Student: The target is acylphosphatase from Trypanosoma, with this sequence: MPQTVDQVASSAQNNEGMIVRCHVFVRGRVQGVFFRKHTQKAAEEFGVRGWVRNLPDGRVELMAEGPKQQVANLVKWCNEGSPKSRVEGVDSTTEAEGIEYSFDTFEILR

The starting antibody Fv, numbered sequentially along each chain, is: VH: QVQLQESGPGLVKPSQTLSLTCSFSGFSLSAPYFIAGWIRQPSGKGLEWLAYITWKGDKAYNPSLKSRLTISKDTSKNQVSLKITSVTAADTAVYFCARLKALIFDYWGQGTLVTVSS VL: DIQMTQSTSSLSASVGDRVTITCRASQRIHLLLAWYQQKPGKAVKLLIYYALFLNSGVPSRFSGSGSGTDYTLTISSLQQEDFATYFCQQYVELPFTFGQGTKLEIK

The predicted pose of the binder on its target:
């Protein structure tokens, strides 16, 4: 059944889209190099919500919620990291798809 | 399979030092990103986190007890130890060791009761 | 310190019942919450992590939900082996803190 003009317009306006939640761990020299601050800026530019924090085990951990492609863009950014970082690996898991938002912003947690 | 076993004195007199040891099997304390920790539960009360030590040897303590706590590990024996100085009756509890992975206590020992009594 | 409150300390239920146990944090904890099951004489078991996910080997009748400050553990059809004490725990900041527990008893 072909979409009407209204259905196409609604689909484009609803392409905020399928919201996913992705849980990410970043390994390497990623603490003490402004990684969290740069992650927050990247998330805000992509329109991704969630949080980022340093783990006591030496990794950076983040939770990312947003449109599937924008979350993927943030995860890809994590492979580059902040200017002074040296990322040795990124471990990510998509935890949920087709969800409502649990976060209002992208925060740095302690 | 991962197993944790606490070992402790059972009975300790007030003002003495309580020493606990946790032996790990099926898992190495040197494994990257794993953390070992201690939690206690006084009789009829809730759980209280005490301390952890990371695979790199970094330590954290509950601020309410920090001046009396010492956590350490012996990677050659695959053991983690906790000492609590100057004990009182308030330190009577079941003491658990646990493994943390990404700050989640994913494996616990069965606990060992320590009673502080004269 | 973040205080974790389980408003119900004891709950009576029958096998087959749907049971909900609630946990409230004194501030937002960003889904950094775990649920544990404690039975006397046994090692504590992790049930739910990141507020929502079943730990390996945990029966599917257990589920977690919530956001912000309010979180819930649900057992969809209570079984004999589910009678235990249930604790929530926040792990967003040190010191790690636990709810006081909800003891689930047979009716």

Tutor: All the structures and binding changes we discuss are a computational model's predictions, not experimental observations.

Student: What does VL L32Q, in CDR-L1, do?

Tutor: It is predicted to diminish binding sharply. The leucine rests against target W51 and R53, and with glutamine the model cannot place the antibody reliably. A polar amide is probably a poor substitute for a hydrocarbon beside a tryptophan ring and an arginine's long stem. The leucine stays.

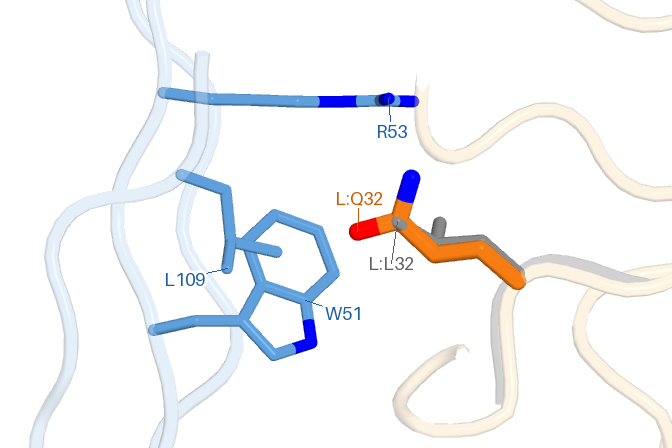
VL L32Q is overlaid on the earlier design's pose, with the old side chain gray, the new one orange, and target W51, R53 and L109 blue. These views use one predicted model apiece and draw its polar contacts as dashes; the description keeps to bonds found in a majority of the models.

Student: How about VH Y52W, in CDR-H2?

Tutor: By the model, this mutant is about as likely to bind as the starting design. Either ring lies against target P56, as aromatic rings often do with proline. The larger one finds no new partner, and nearby VH W55 stops packing against target D57. The tyrosine is retained.

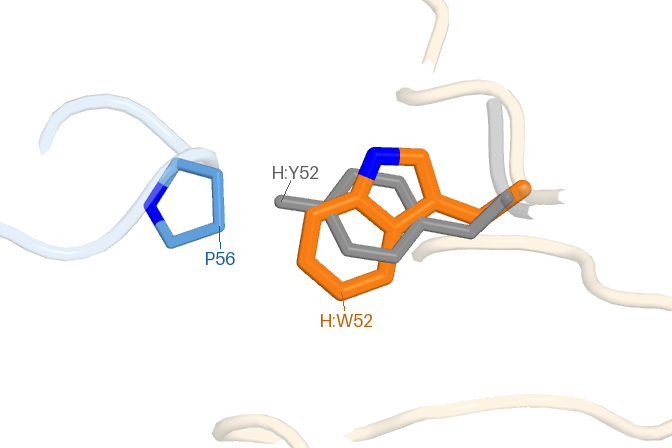
VH Y52W is shown beside target P56.

Student: And VL L31Y, back in CDR-L1?

Tutor: That mutant is less likely to bind, by the model. Leucine touches target R21 and F103, while tyrosine keeps F103 and trades R21 for S102. Next door, VH-independent contacts suffer too: VL H30 loses both its packing and its backbone hydrogen bond with target W51. The bulkier ring may push the loop out of position, and the swap is dropped.

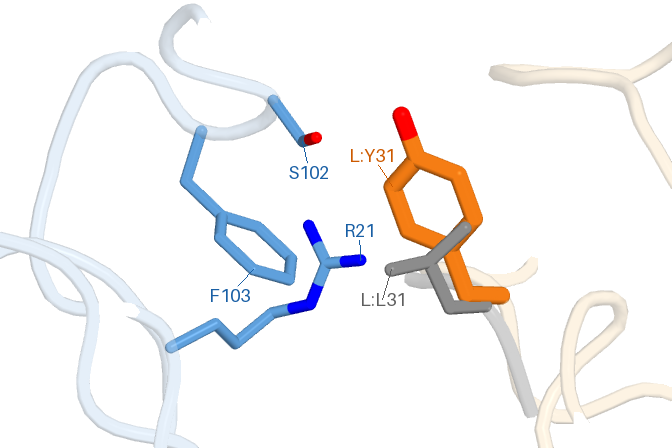
VL L31Y appears with target R21, S102 and F103.

Student: What happens with VH W55R, in CDR-H2?

Tutor: The swap is predicted to boost binding, giving the best design so far. Tryptophan lies against target D57 and hydrogen-bonds to its backbone, whereas arginine holds no lasting contact. Elsewhere, VL Y50 gains packing against target M63, and VL H30 loses its packing against target W51. A positive charge near the acidic D57 might help, but the contacts do not really explain the gain.

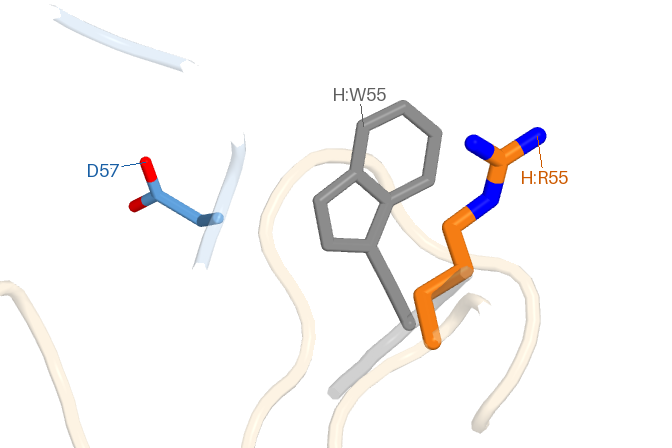
VH W55R is shown near target D57.

Student: With that arginine carried forward, what does VH L103F do in CDR-H3?

Tutor: The model makes this mutant far less likely to bind. Leucine fits against target L55 and P56, and with phenylalanine no dependable arrangement of the complex emerges. Both side chains are hydrophobic, so the trouble is probably the size and rigid shape of the ring. Leucine remains.

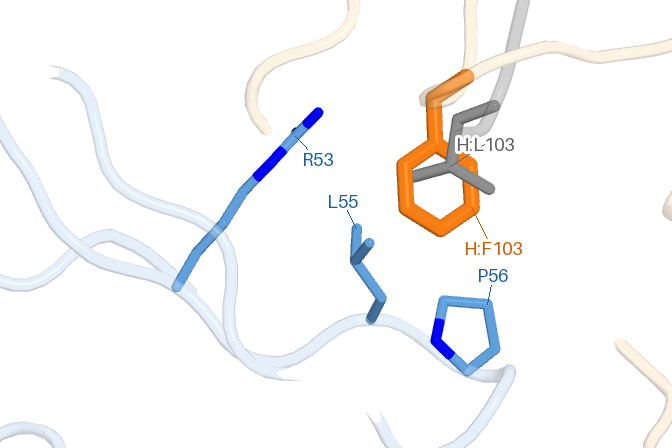
VH L103F is drawn with target R53, L55 and P56.

Student: What about VH I35V, in CDR-H1?

Tutor: It is predicted to diminish binding, so it is left behind. Isoleucine reaches target P56, while valine, one carbon smaller, loses that contact and only grazes target D57. The extra length seems necessary to meet this target loop.

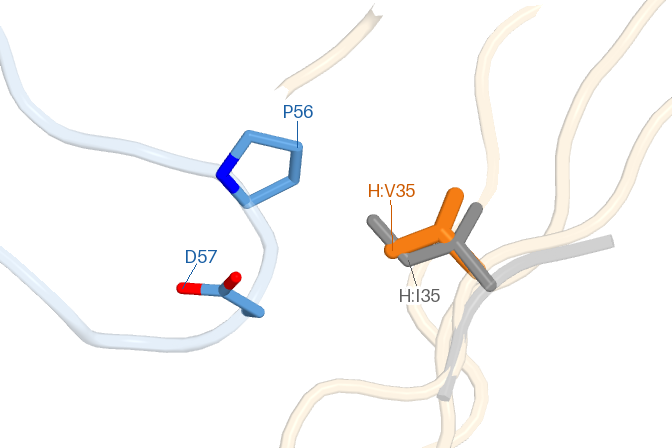
VH I35V appears beside target P56 and D57.

Student: How does VL L31P fare?

Tutor: By the model, it is less likely to bind than the best design so far. Leucine sits against target F103, but proline only brushes F103 and L109. VL H30 also loses its backbone hydrogen bond to target W51, perhaps because proline constrains the loop. New contacts, from VL L32 to target L109 and from VL F53 to target R21 and M63, apparently fail to compensate. Leucine stays.

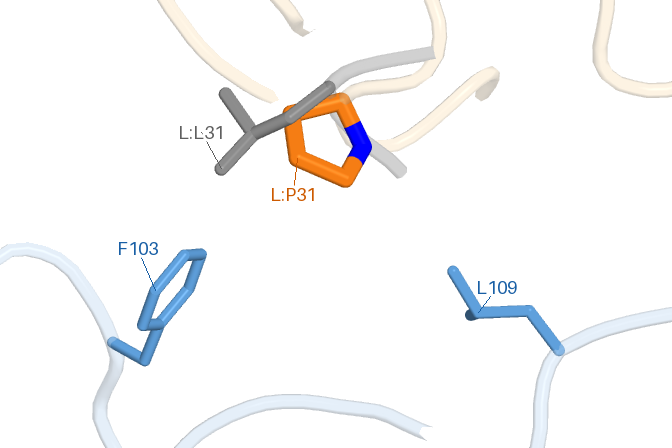
VL L31P is shown with target F103 and L109, with the old binder overlaid on the new pose.

Student: What does VL L32Q do now that VH R55 is present?

Tutor: Again it is predicted to diminish binding greatly, and it is discarded. Without the leucine against target W51 and R53, the antibody's placement becomes uncertain. The need for that packing appears to hold with either residue at VH 55.

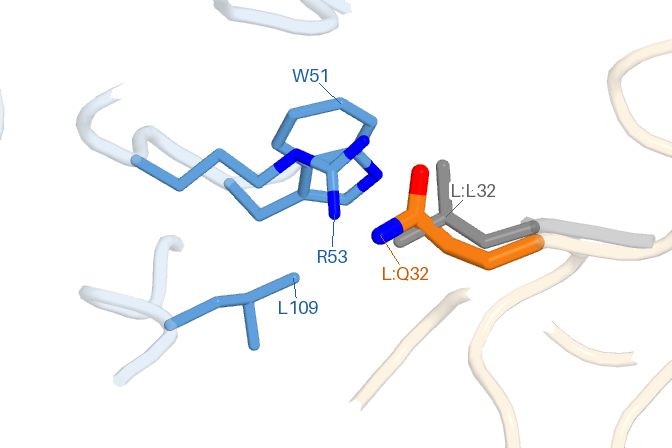
VL L32Q is superimposed on the earlier design's pose, near target W51, R53 and L109.

Student: And VL L32R, at the same position?

Tutor: This mutant is also far less likely to bind, by the model, and yields no trustworthy bound structure. Arginine could repel target R53, but neutral glutamine fares badly too. The simpler inference is that both lack leucine's compact, nonpolar fit against target W51 and R53. Leucine is kept.

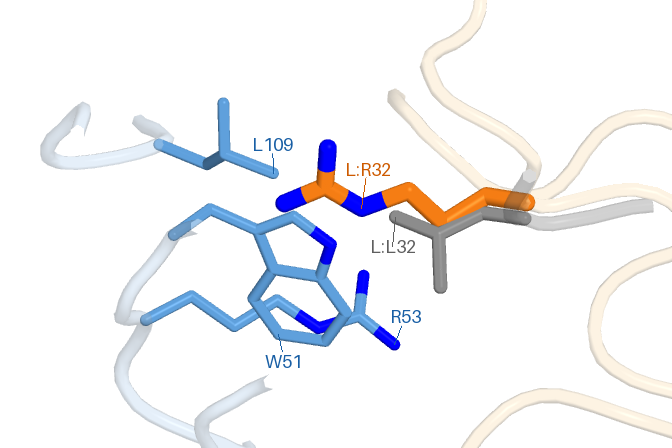
VL L32R is superimposed on the earlier design's pose, with target W51, R53 and L109.

Student: What comes of VH K101E, in CDR-H3?

Tutor: Reversing that charge is predicted to boost binding. Lysine has no stable partner on the target, while glutamate forms a salt bridge with target R59. Putting a negative charge in place of a positive one near that arginine plausibly accounts for the gain. The best design so far now carries VH W55R/K101E.

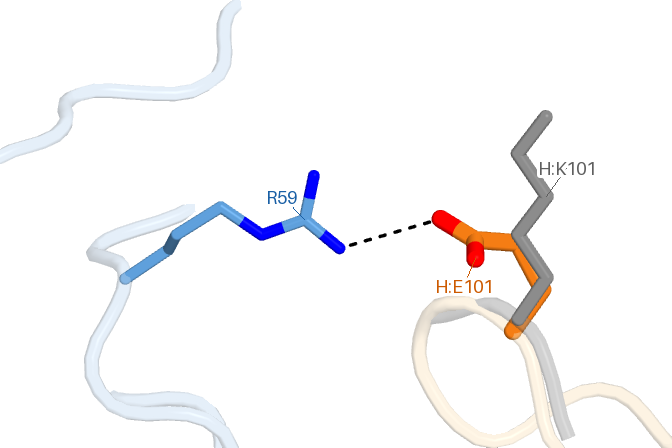
VH K101E is shown with target R59.

Student: On that background, what about VH L103W?

Tutor: It leaves the antibody much less likely to bind, by the model, and is rejected. Tryptophan keeps leucine's contacts with target L55 and P56 and adds target R53, so the contacts alone do not explain the drop. Together with the phenylalanine mutant, it suggests that this spot accommodates a branched aliphatic side chain much better than a bulky ring.

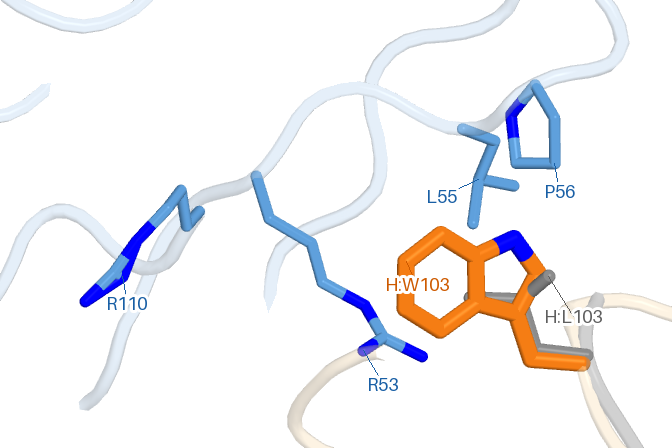
VH L103W appears among target R53, L55, P56 and R110.

Student: What does VL R28T do in CDR-L1?

Tutor: Predicted binding is essentially unchanged. Arginine only skims target S102 and D104, and threonine makes no persistent contact. The arginine forms no salt bridge with D104, so there is probably little to lose at this edge of the interface. The swap is not carried forward.

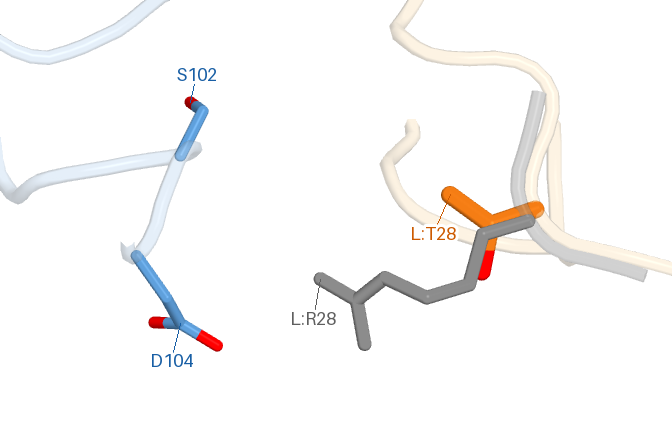
VL R28T is drawn near target S102 and D104.

Student: And VL V92L, in CDR-L3?

Tutor: The model finds it about as likely to bind as the best design so far. Valine lightly touches target R53, L109 and R110, while the longer leucine settles against L109. That firmer hydrophobic contact brings no clear benefit, and valine stays.

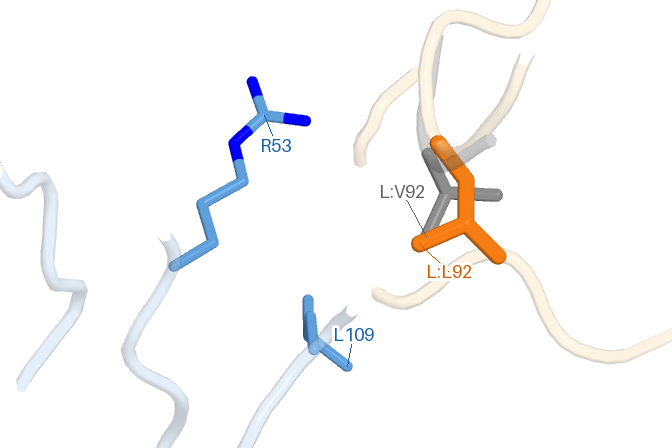
VL V92L is shown beside target R53 and L109.

Student: How does VH A102D, in CDR-H3, turn out?

Tutor: It is predicted to diminish binding severely. Like alanine, aspartate lies against target F25. It also forms a salt bridge with target R59, but VH E101 loses its own bridge to that residue, and the new negative charge sits close to target D57. VL H30 regains packing against target W51 but loses its backbone hydrogen bond there, and VL L31 loses its packing with target F103. Repulsion and competition for one arginine probably outweigh the new bridge, so alanine remains.

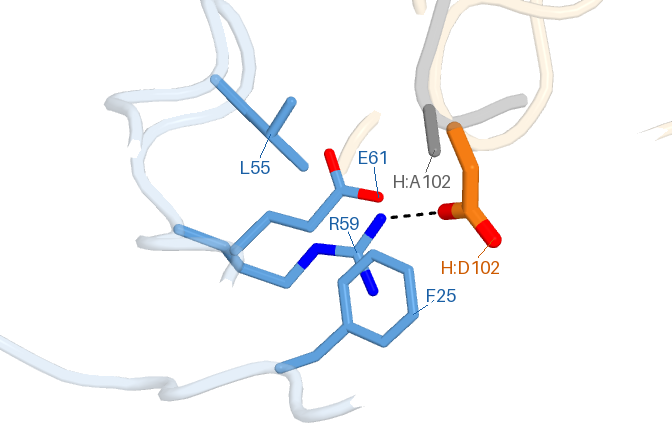
VH A102D appears with target F25, L55, R59 and E61.

Student: What about VH Y33D, in CDR-H1?

Tutor: By the model, that mutant is less likely to bind. Tyrosine spreads across target R27, D57 and R59, whereas aspartate makes only a glancing contact with D57. Two arginines might seem to invite an acid, but this short one bridges to neither. The broad ring seems the better match, and it is kept.

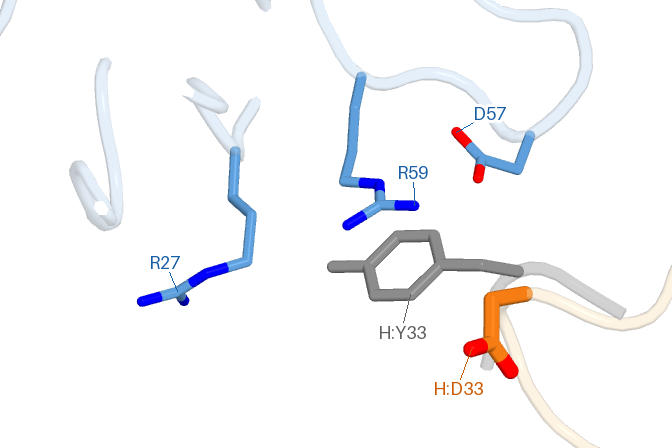
VH Y33D is drawn with target R27, D57 and R59.

Student: What happens with VL V92W?

Tutor: This swap is predicted to diminish binding steeply, and is set aside. Tryptophan presses against target L109, replacing valine's faint contacts with target R53, L109 and R110. Leucine reaches L109 without a penalty, so that contact does not explain the loss. The large ring may simply exceed the available room.

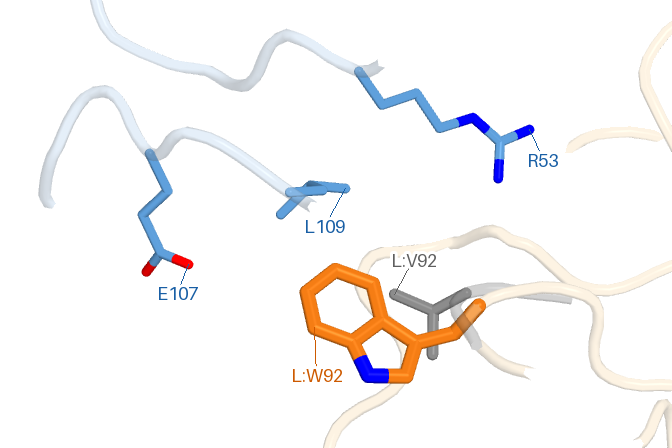
VL V92W is shown among target R53, E107 and L109.

Student: And VL F53R, in CDR-L2?

Tutor: It is predicted to boost binding greatly, and the mutant becomes the best design so far. Phenylalanine rests against target E95 with no charge to complement it. Arginine forms a salt bridge with E95 and a hydrogen bond to target H23, while VL L31 gains contact with target S102. A long, positively charged hydrogen-bond donor appears to suit these polar strand residues much better than a nonpolar ring.

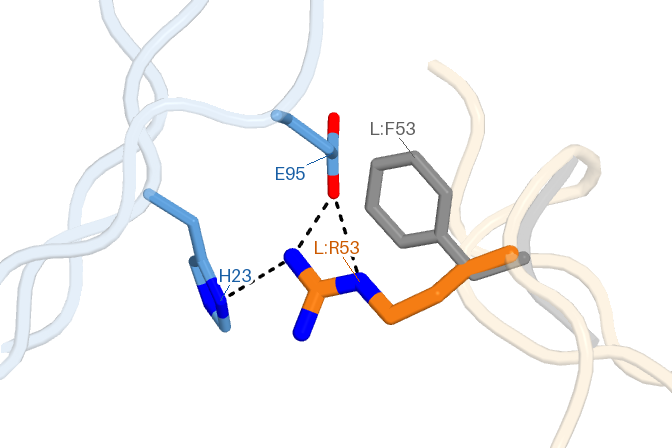
VL F53R appears with target H23 and E95.

Student: Which design is best overall?

Tutor: The one combining VH W55R/K101E with VL F53R. By the model, it is far more likely to bind than the starting design, and its interface is predicted with confidence.

Its sequence is: VH: QVQLQESGPGLVKPSQTLSLTCSFSGFSLSAPYFIAGWIRQPSGKGLEWLAYITRKGDKAYNPSLKSRLTISKDTSKNQVSLKITSVTAADTAVYFCARLEALIFDYWGQGTLVTVSS VL: DIQMTQSTSSLSASVGDRVTITCRASQRIHLLLAWYQQKPGKAVKLLIYYALRLNSGVPSRFSGSGSGTDYTLTISSLQQEDFATYFCQQYVELPFTFGQGTKLEIK

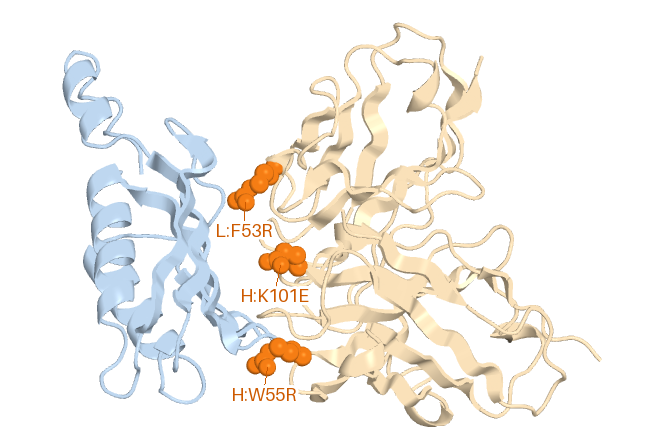
The whole final complex shows the target in pale blue and the binder in pale orange, with the side chains from VH W55R/K101E and VL F53R as orange spheres.

Student: So what does this target want from a binder?

Tutor: The predictions favor closely fitted aliphatic side chains: VL L32 against target W51 and R53, VH L103 against target L55 and P56, VH I35 at target P56, and VL L31 at target F103. They also favor the small VH A102 beside target F25, and the ring of VH Y33 across target R27, D57 and R59.

Around that packing, they favor complementary charges, with an acid at VH 101 for target R59 and, most strongly, an arginine at VL 53 for target E95 and H23. Arginine is also preferred to tryptophan at VH 55, for unclear reasons. The modelled interface includes hydrogen bonds from VL Y50 to target H23 and E61, and from the backbones of VL H30 and Y91 to target W51 and R53 respectively, though no swap tests those binder positions.

The predictions argue against polar replacements at VL 32, aromatic rings at VH 103, tryptophan at VL 92, tyrosine or proline at VL 31, a shorter side chain at VH 35, and aspartate at VH 33 or 102. They favor adding a charge where it reaches an available partner and leaves the surrounding packing intact.